# Editing a minibinder against an XRE-family regulator

The binder covers a surface near the target's N-terminus, where two helices and the loop between them present hydrophobic side chains among acidic ones. The target is a bacterial DNA-binding transcriptional regulator with an XRE-family helix-turn-helix domain, and the binder has 90 residues.

Target sequence: MDDIALYEAAKAADDGNRIPAEVLYATLDGAHRIKAWRNYRKLTLQALADSAGISKAFLSQIENGKRTGTIAVLSALARALDVPVDLLAE

Starting binder: MSRRRRKKRRILRELYKIIKELVKGDPELEALFERFHSEELSIEQLIIELIEVLGEALPILIARYGKDSPKTRKLREEPDEAREEFRESL

Here is the predicted structure of the unmutated complex.
Amino acid sequence: MDDIALYEAAKAADDGNRIPAEVLYATLDGAHRIKAWRNYRKLTLQALADSAGISKAFLSQIENGKRTGTIAVLSALARALDVPVDLLAE
Amino acid sequence: MSRRRRKKRRILRELYKIIKELVKGDPELEALFERFHSEELSIEQLIIELIEVLGEALPILIARYGKDSPKTRKLREEPDEAREEFRESL
Repeated sequence: MDDIALYEAAKAADDGNRIPAEVLYATLDGAHRIKAWRNYRKLTLQALADSAGISKAFLSQIENGKRTGTIAVLSALARALDVPVDLLAE
Repeated sequence: MSRRRRKKRRILRELYKIIKELVKGDPELEALFERFHSEELSIEQLIIELIEVLGEALPILIARYGKDSPKTRKLREEPDEAREEFRESL
């Protein structure tokens, strides 16, 4: 089977989600996915927390893995980061 | 996360780990790896691009260290192995 067939099969399997390579690499290096997206969007912790309507301390705990955000909190963060919530939920 | 997406993420993690160690401290190899840093790609596209990086790195390693160096030997089979695993994930 040649590389052209592999490329076409990969295109057919593509679900349309796009993730910046920078974000994927950061998560593979151990960063929390919300932190990886925040850094990609060039937002401070305070700016993202404000935009999502949560405290800076709470966001810090989520990004450090000490707390799990509710669906409502994750949805607010997804809107603030301008990404589908599926990419923040695991 | 679907079984196929988990497998693709595992493949990506292995490629990233190999490439990150390979390019460490080498500006020419680092440039090959960093050319996608800001691009938004599907996981399938990123896997393909990282396999291409491995293939492009091999002649550079041969020219720099010889075909029998530890770095060169380590990389010799990786692109084909990665292609095969990726094909199975589709």

Binding was never measured: every structure and outcome here is a computed prediction. Each trial edits the current lead, initially the starting binder, and is compared with it. Edited residues always belong to the binder.

## Trial 1: R13K, H37Q and Q45E

R13, in helix 1, rests against target L28. Loop residue H37 contacts target E22, their backbones hydrogen-bonded, while Q45 in helix 3 grazes target R18. Tighter or looser binding after these edits?

Prediction: Much looser. No reliable binding pose emerges, so there are no new contacts to explain the loss.

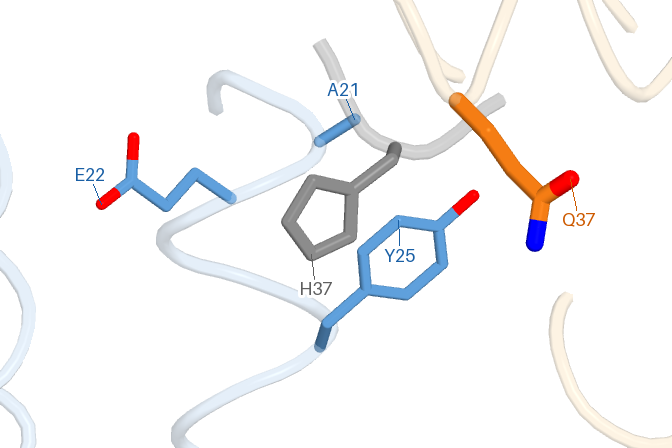
H37Q with target A21, E22 and Y25; close-ups show the old side chain gray, the new one orange and target residues blue. Dashes in these pictures mark polar contacts in a single prediction; the text goes by what most predictions agree on, which may be fewer bonds.

## Trial 2: L12M, E40R and L50G

L12 in helix 1 touches target L28, and L50 in helix 3 skims target Y25. Loop residue E40 meets the target's P20 and hydrogen-bonds to its Y40. Will the target be bound less tightly?

Prediction: Yes, far less tightly. The binder finds no convincing placement. Glycine may weaken helix 3, though the charge reversal could also matter.

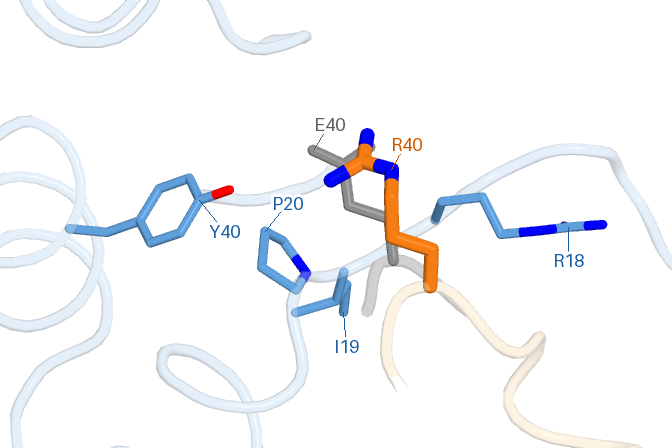
E40R with target R18, I19, P20 and Y40.

## Trial 3: R5K, Y16N and R87Q

Y16, in helix 1, lies against target Y25, L28 and D29, hydrogen-bonding to D29. R5 has no lasting partner, and R87 in helix 4 touches target L6. Gain, loss or no change?

Prediction: A large loss. The pose becomes uncertain, plausibly because small, polar asparagine cannot cover the patch that tyrosine did.

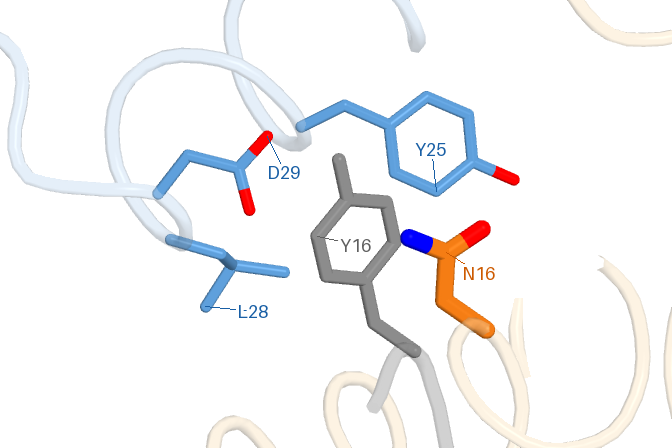
Y16N with target Y25, L28 and D29.

## Trial 4: I11V, L41F and L50F

I11 in helix 1 makes no stable target contact. Loop residue L41 shares a backbone hydrogen bond with target I19, and L50 only brushes target Y25. Good or bad for binding?

Prediction: Good. All three edits enter the current lead. F41 keeps the backbone bond and reaches target A21 and L24, F50 settles against target Y25 and L28, and V11 remains uninvolved. The larger rings probably fill hydrophobic space that leucine left open. Elsewhere some contacts fade, while binder S42 gains a hydrogen bond to target D14.

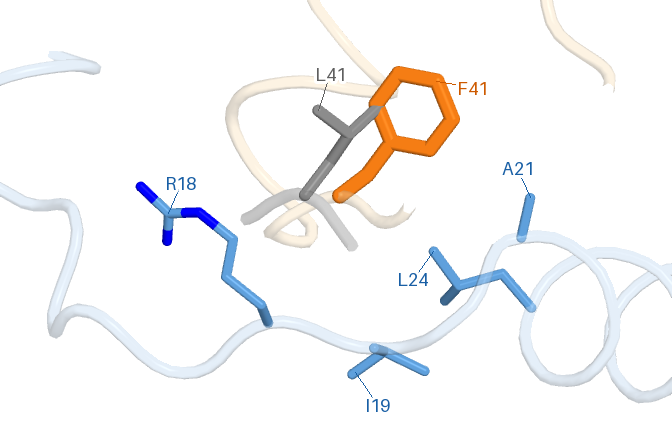
L41F with target R18, I19, A21 and L24.

## Trial 5: R9D, K20Y and R87L

In helix 1, R9 lies against the like-charged target R33 and hydrogen-bonds to the backbone of target A89, while K20 forms a salt bridge with target D29. R87 touches target L6. Tighter or looser?

Prediction: Much looser. D9 pairs with target R33 and L87 keeps the L6 contact, but Y20 has no steady partner, and binder F50 leaves target Y25. The new salt bridge may not repay these losses.

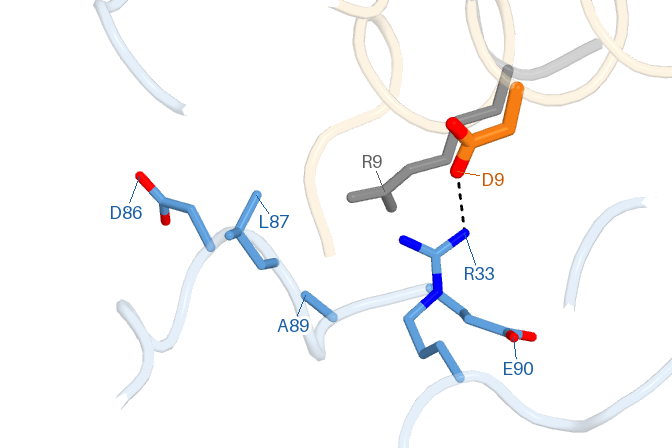
R9D with target R33, D86, L87, A89 and E90.

## Trial 6: Y16Q, F41A and R87L

Y16 covers target Y25, L28 and D29, F41 covers target A21 and L24, and R87 meets target L6. Will these edits weaken the modelled binding?

Prediction: Yes, greatly. No trustworthy pose remains. Removing two rings at once probably strips away too much hydrophobic contact.

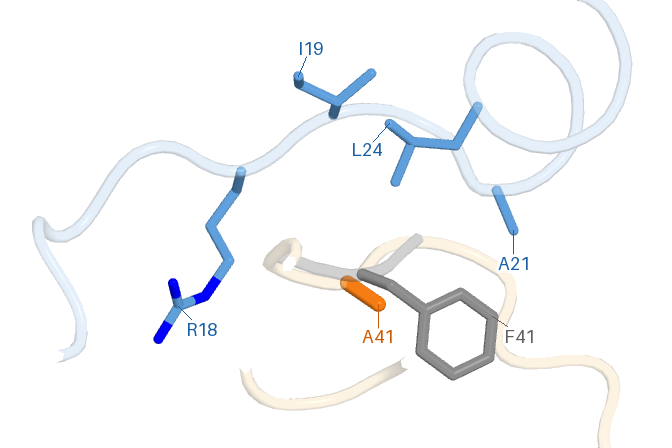
F41A with target R18, I19, A21 and L24.

## Trial 7: R13K, F36Y and E40T

R13 now only grazes target T27 and L28. In the loop, F36 skims target A21 and Y25, and E40 leans on target R18. Gain, loss or no change?

Prediction: Essentially no change, so the current lead stays. K13 behaves like arginine, Y36 loses its faint contacts, and T40 shifts to target I19 and P20. These positions seem tolerant, making R13K an unlikely sole cause of the loss in trial 1.

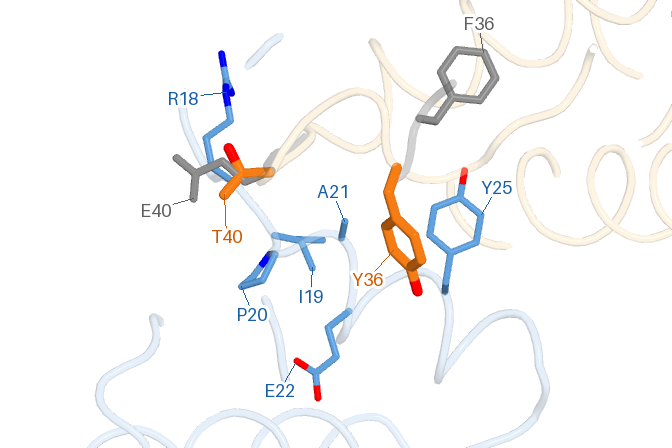
E40T and F36Y with target R18, I19, P20, A21, E22 and Y25.

## Trial 8: F50T, R83E and F86I

F50 sits against target Y25 and L28. In helix 4, R83 makes a salt bridge with target D3 and touches target L6, while F86 covers target L6 and A10. Good or bad for binding?

Prediction: Very bad. The complex has no dependable pose. Two rings are gone and an acid replaces the partner of target D3; any of these could contribute.

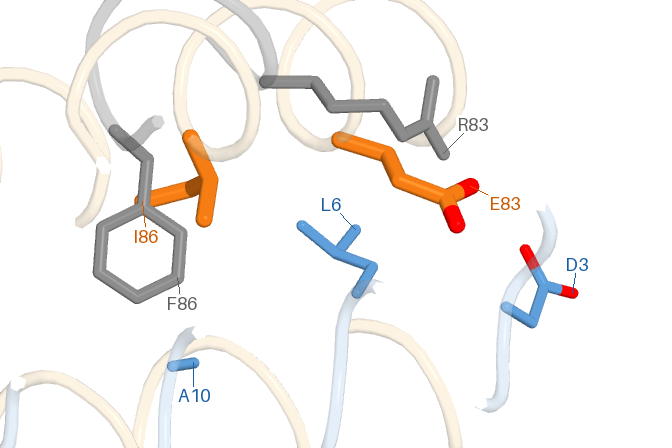
R83E and F86I with target D3, L6 and A10.

## Trial 9: E39R, E44M and L46V

Loop residue E39 bonds backbone to backbone with target A21. In helix 3, E44 sits near the like-charged target D14, and L46 touches target L24. Tighter or looser?

Prediction: Looser. R39 and V46 keep their partners, and M44 removes the charge clash while contacting target A10, A13 and D14. Binder F50 loses target Y25, but the contacts offer no clear explanation.

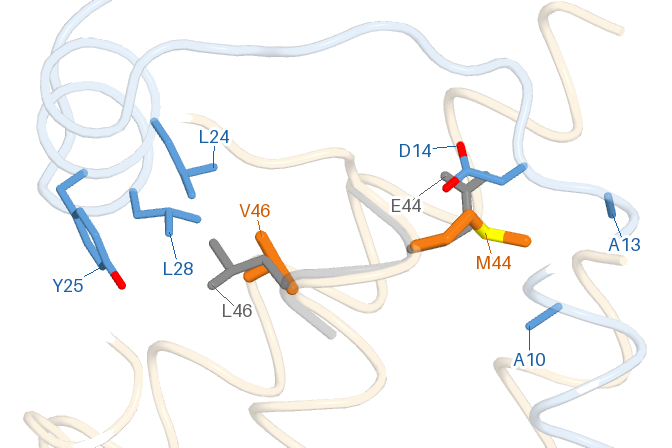
E44M and L46V with target A10, A13, D14, L24, Y25 and L28.

## Trial 10: L12I, Y16F and F41L

L12 rests on target L28, Y16 hydrogen-bonds to target D29, and F41 lies against target A21 and L24. Will the target be held less tightly?

Prediction: Yes, far less tightly. I12 hardly reaches target L28. F16 keeps its packing but lacks the hydroxyl for the hydrogen bond, and L41 retains only the backbone bond to target I19. Modest substitutions seem to add up, though their shares cannot be separated.

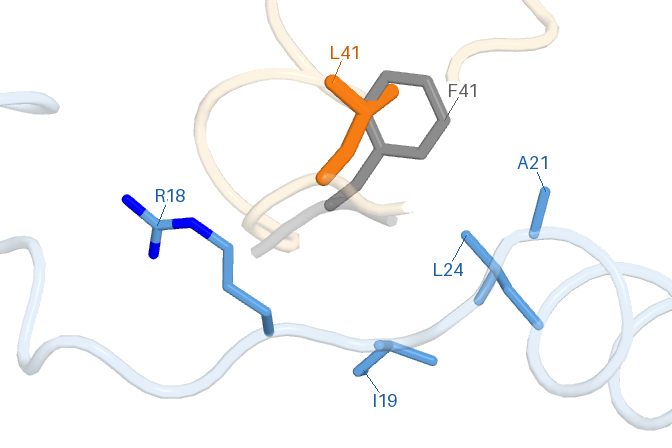
F41L with target R18, I19, A21 and L24.

## Trial 11: R5L, I51V and R87Q

R5 in helix 1 brushes target D86, I51 in helix 3 grazes target L6, and R87 lies against that same leucine. Gain, loss or no change?

Prediction: A loss. L5 still brushes target D86, V51 loses touch, and Q87 contacts target M1 as well as L6. These small shifts leave the decline unexplained.

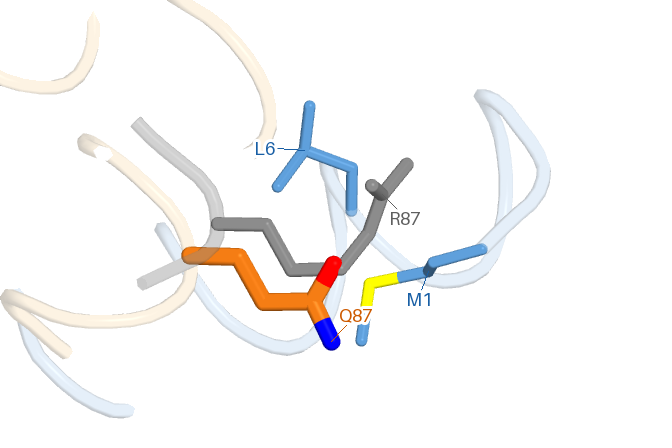
R87Q with target M1 and L6.

## Trial 12: Q45E, I48M and E52F

All three sit in helix 3. Q45 skims target D14 and R18, I48 contacts target Y7 and A10, and E52 lies against target Y7. Good or bad for binding?

Prediction: Good. These edits join the current lead. E45 forms a salt bridge with target R18, despite the nearby acidic D14. M48 meets target L6 and Y7, and F52 covers target D3 and Y7. A ring probably suits that tyrosine better than a charged group does. Q45E also appeared in trial 1, so its accompanying changes seem to matter.

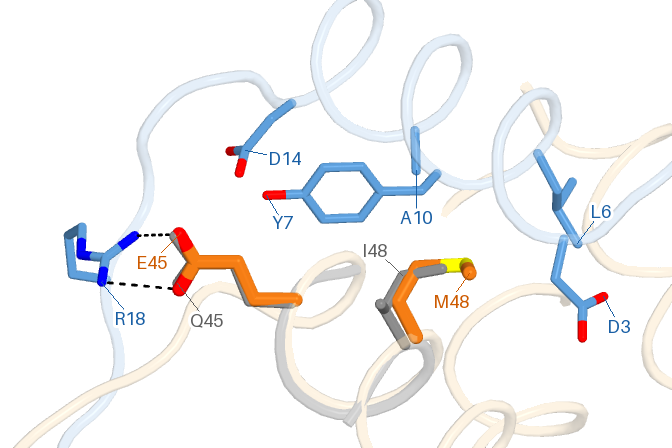
I48M and Q45E with target D3, L6, Y7, A10, D14 and R18.

## Trial 13: K8R, E39P and P59A

Neither K8 in helix 1 nor P59 in helix 3 holds a target contact. E39 has its backbone bond to target A21. Tighter or looser?

Prediction: Tighter. The current lead takes all three edits. R8 just reaches target A13, P39 keeps the backbone bond, and A59 stays clear of the target. The contacts explain little; perhaps proline stiffens the loop while alanine steadies the helix.

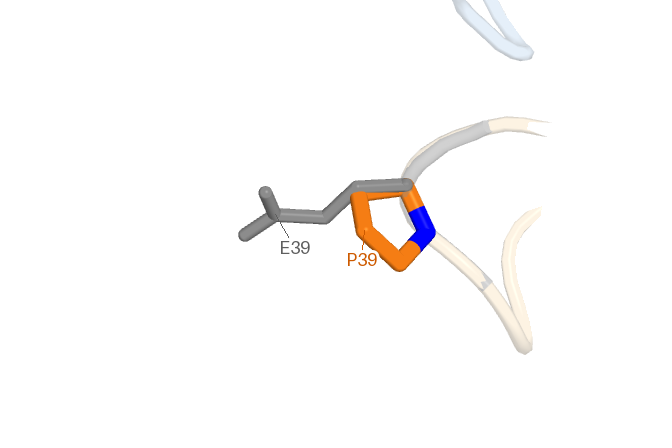
E39P, with no target residue near enough to be drawn.

## Trial 14: R5K, R35K and E40S

R5 grazes target D15 and D86. Loop residue R35 touches target Y25 and forms a salt bridge with target D29. E40 holds target R18 through a salt bridge and a backbone hydrogen bond. Will binding weaken?

Prediction: No, it stays about the same, and the edits are not kept. K5 pairs with target D15, K35 preserves both contacts, and S40 trades the salt bridge for a hydrogen bond. Similar polar interactions probably substitute for the old ones.

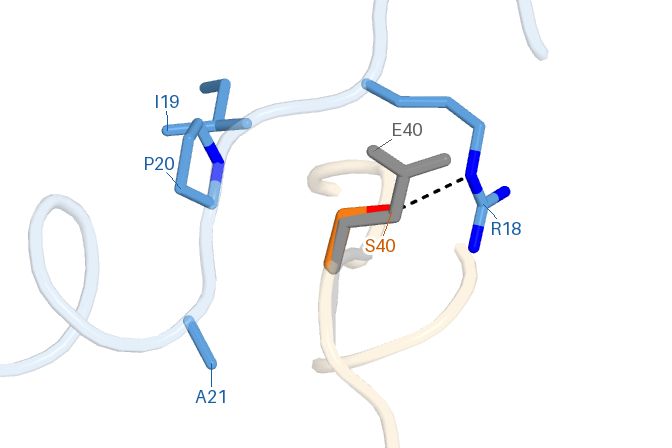
E40S with target R18, I19, P20 and A21.

## Trial 15: R6Y, S38D and F52I

R6 in helix 1 rests against target E90, loop residue S38 brushes target A21, and F52 covers target D3 and Y7. Gain, loss or no change?

Prediction: A loss. Y6 and D38 only graze their partners, I52 has no steady contact, and binder R35 releases target Y25 and D29. Isoleucine may be too short to replace the ring, though it is not tested alone.

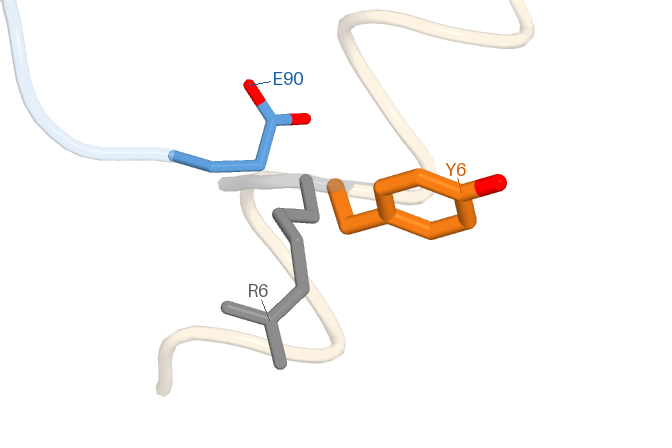
R6Y with target E90.

## Trial 16: R9A, L12Y and Y16V

Along helix 1, R9 now skims target E90, L12 touches target L28, and Y16 spans target Y25, L28 and D29. Good or bad for binding?

Prediction: Very bad. A9 meets target D86, Y12 lands on target I19, and V16 only brushes target T27 and L28. The new partners suggest that helix 1 has shifted, perhaps for lack of the Y16 anchor.

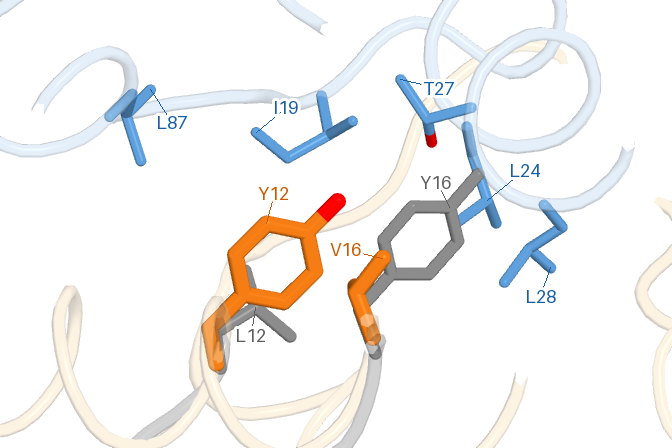
Y16V and L12Y with target I19, L24, T27, L28 and L87, the old binder overlaid on the new pose.

## The resulting design

The best design comes from trial 13 and carries I11V, L41F, L50F, Q45E, I48M, E52F, K8R, E39P and P59A. It is predicted to bind far better than the start, with a confidently modelled interface.

Final binder: MSRRRRKRRRVLRELYKIIKELVKGDPELEALFERFHSPEFSIEELIMEFIFVLGEALAILIARYGKDSPKTRKLREEPDEAREEFRESL

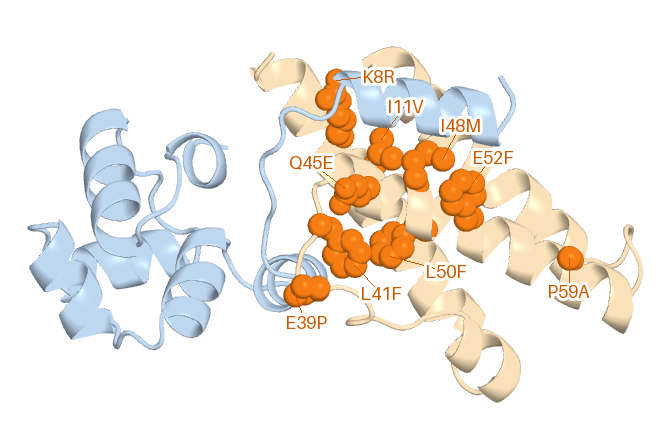
The whole final complex, with the target pale blue, the binder pale orange and side chains that differ from the start as orange spheres.

## What this target wants

The predictions favor broad hydrophobic coverage, although no edit was tested alone. Binder L12, Y16 and F50 cover the patch around target Y25 and L28, with the Y16 hydroxyl reaching target D29. Binder F41 fits against target A21 and L24, while M48, F52 and F86 cover the target's first helix around L6, Y7 and A10.

Around these, the favored design places positive binder residues K20 and R35 beside target D29, R83 beside target D3, and acidic E45 beside target R18. Binder positions 39 and 41 make backbone bonds to target A21 and I19, while position 40 appears to accept small polar side chains.

The predictions argue against replacing binder Y16, shrinking the rings at 41, 50, 52 or 86, or giving up the positive charge at 20 or 83. Every trial that included such a change lowered predicted binding.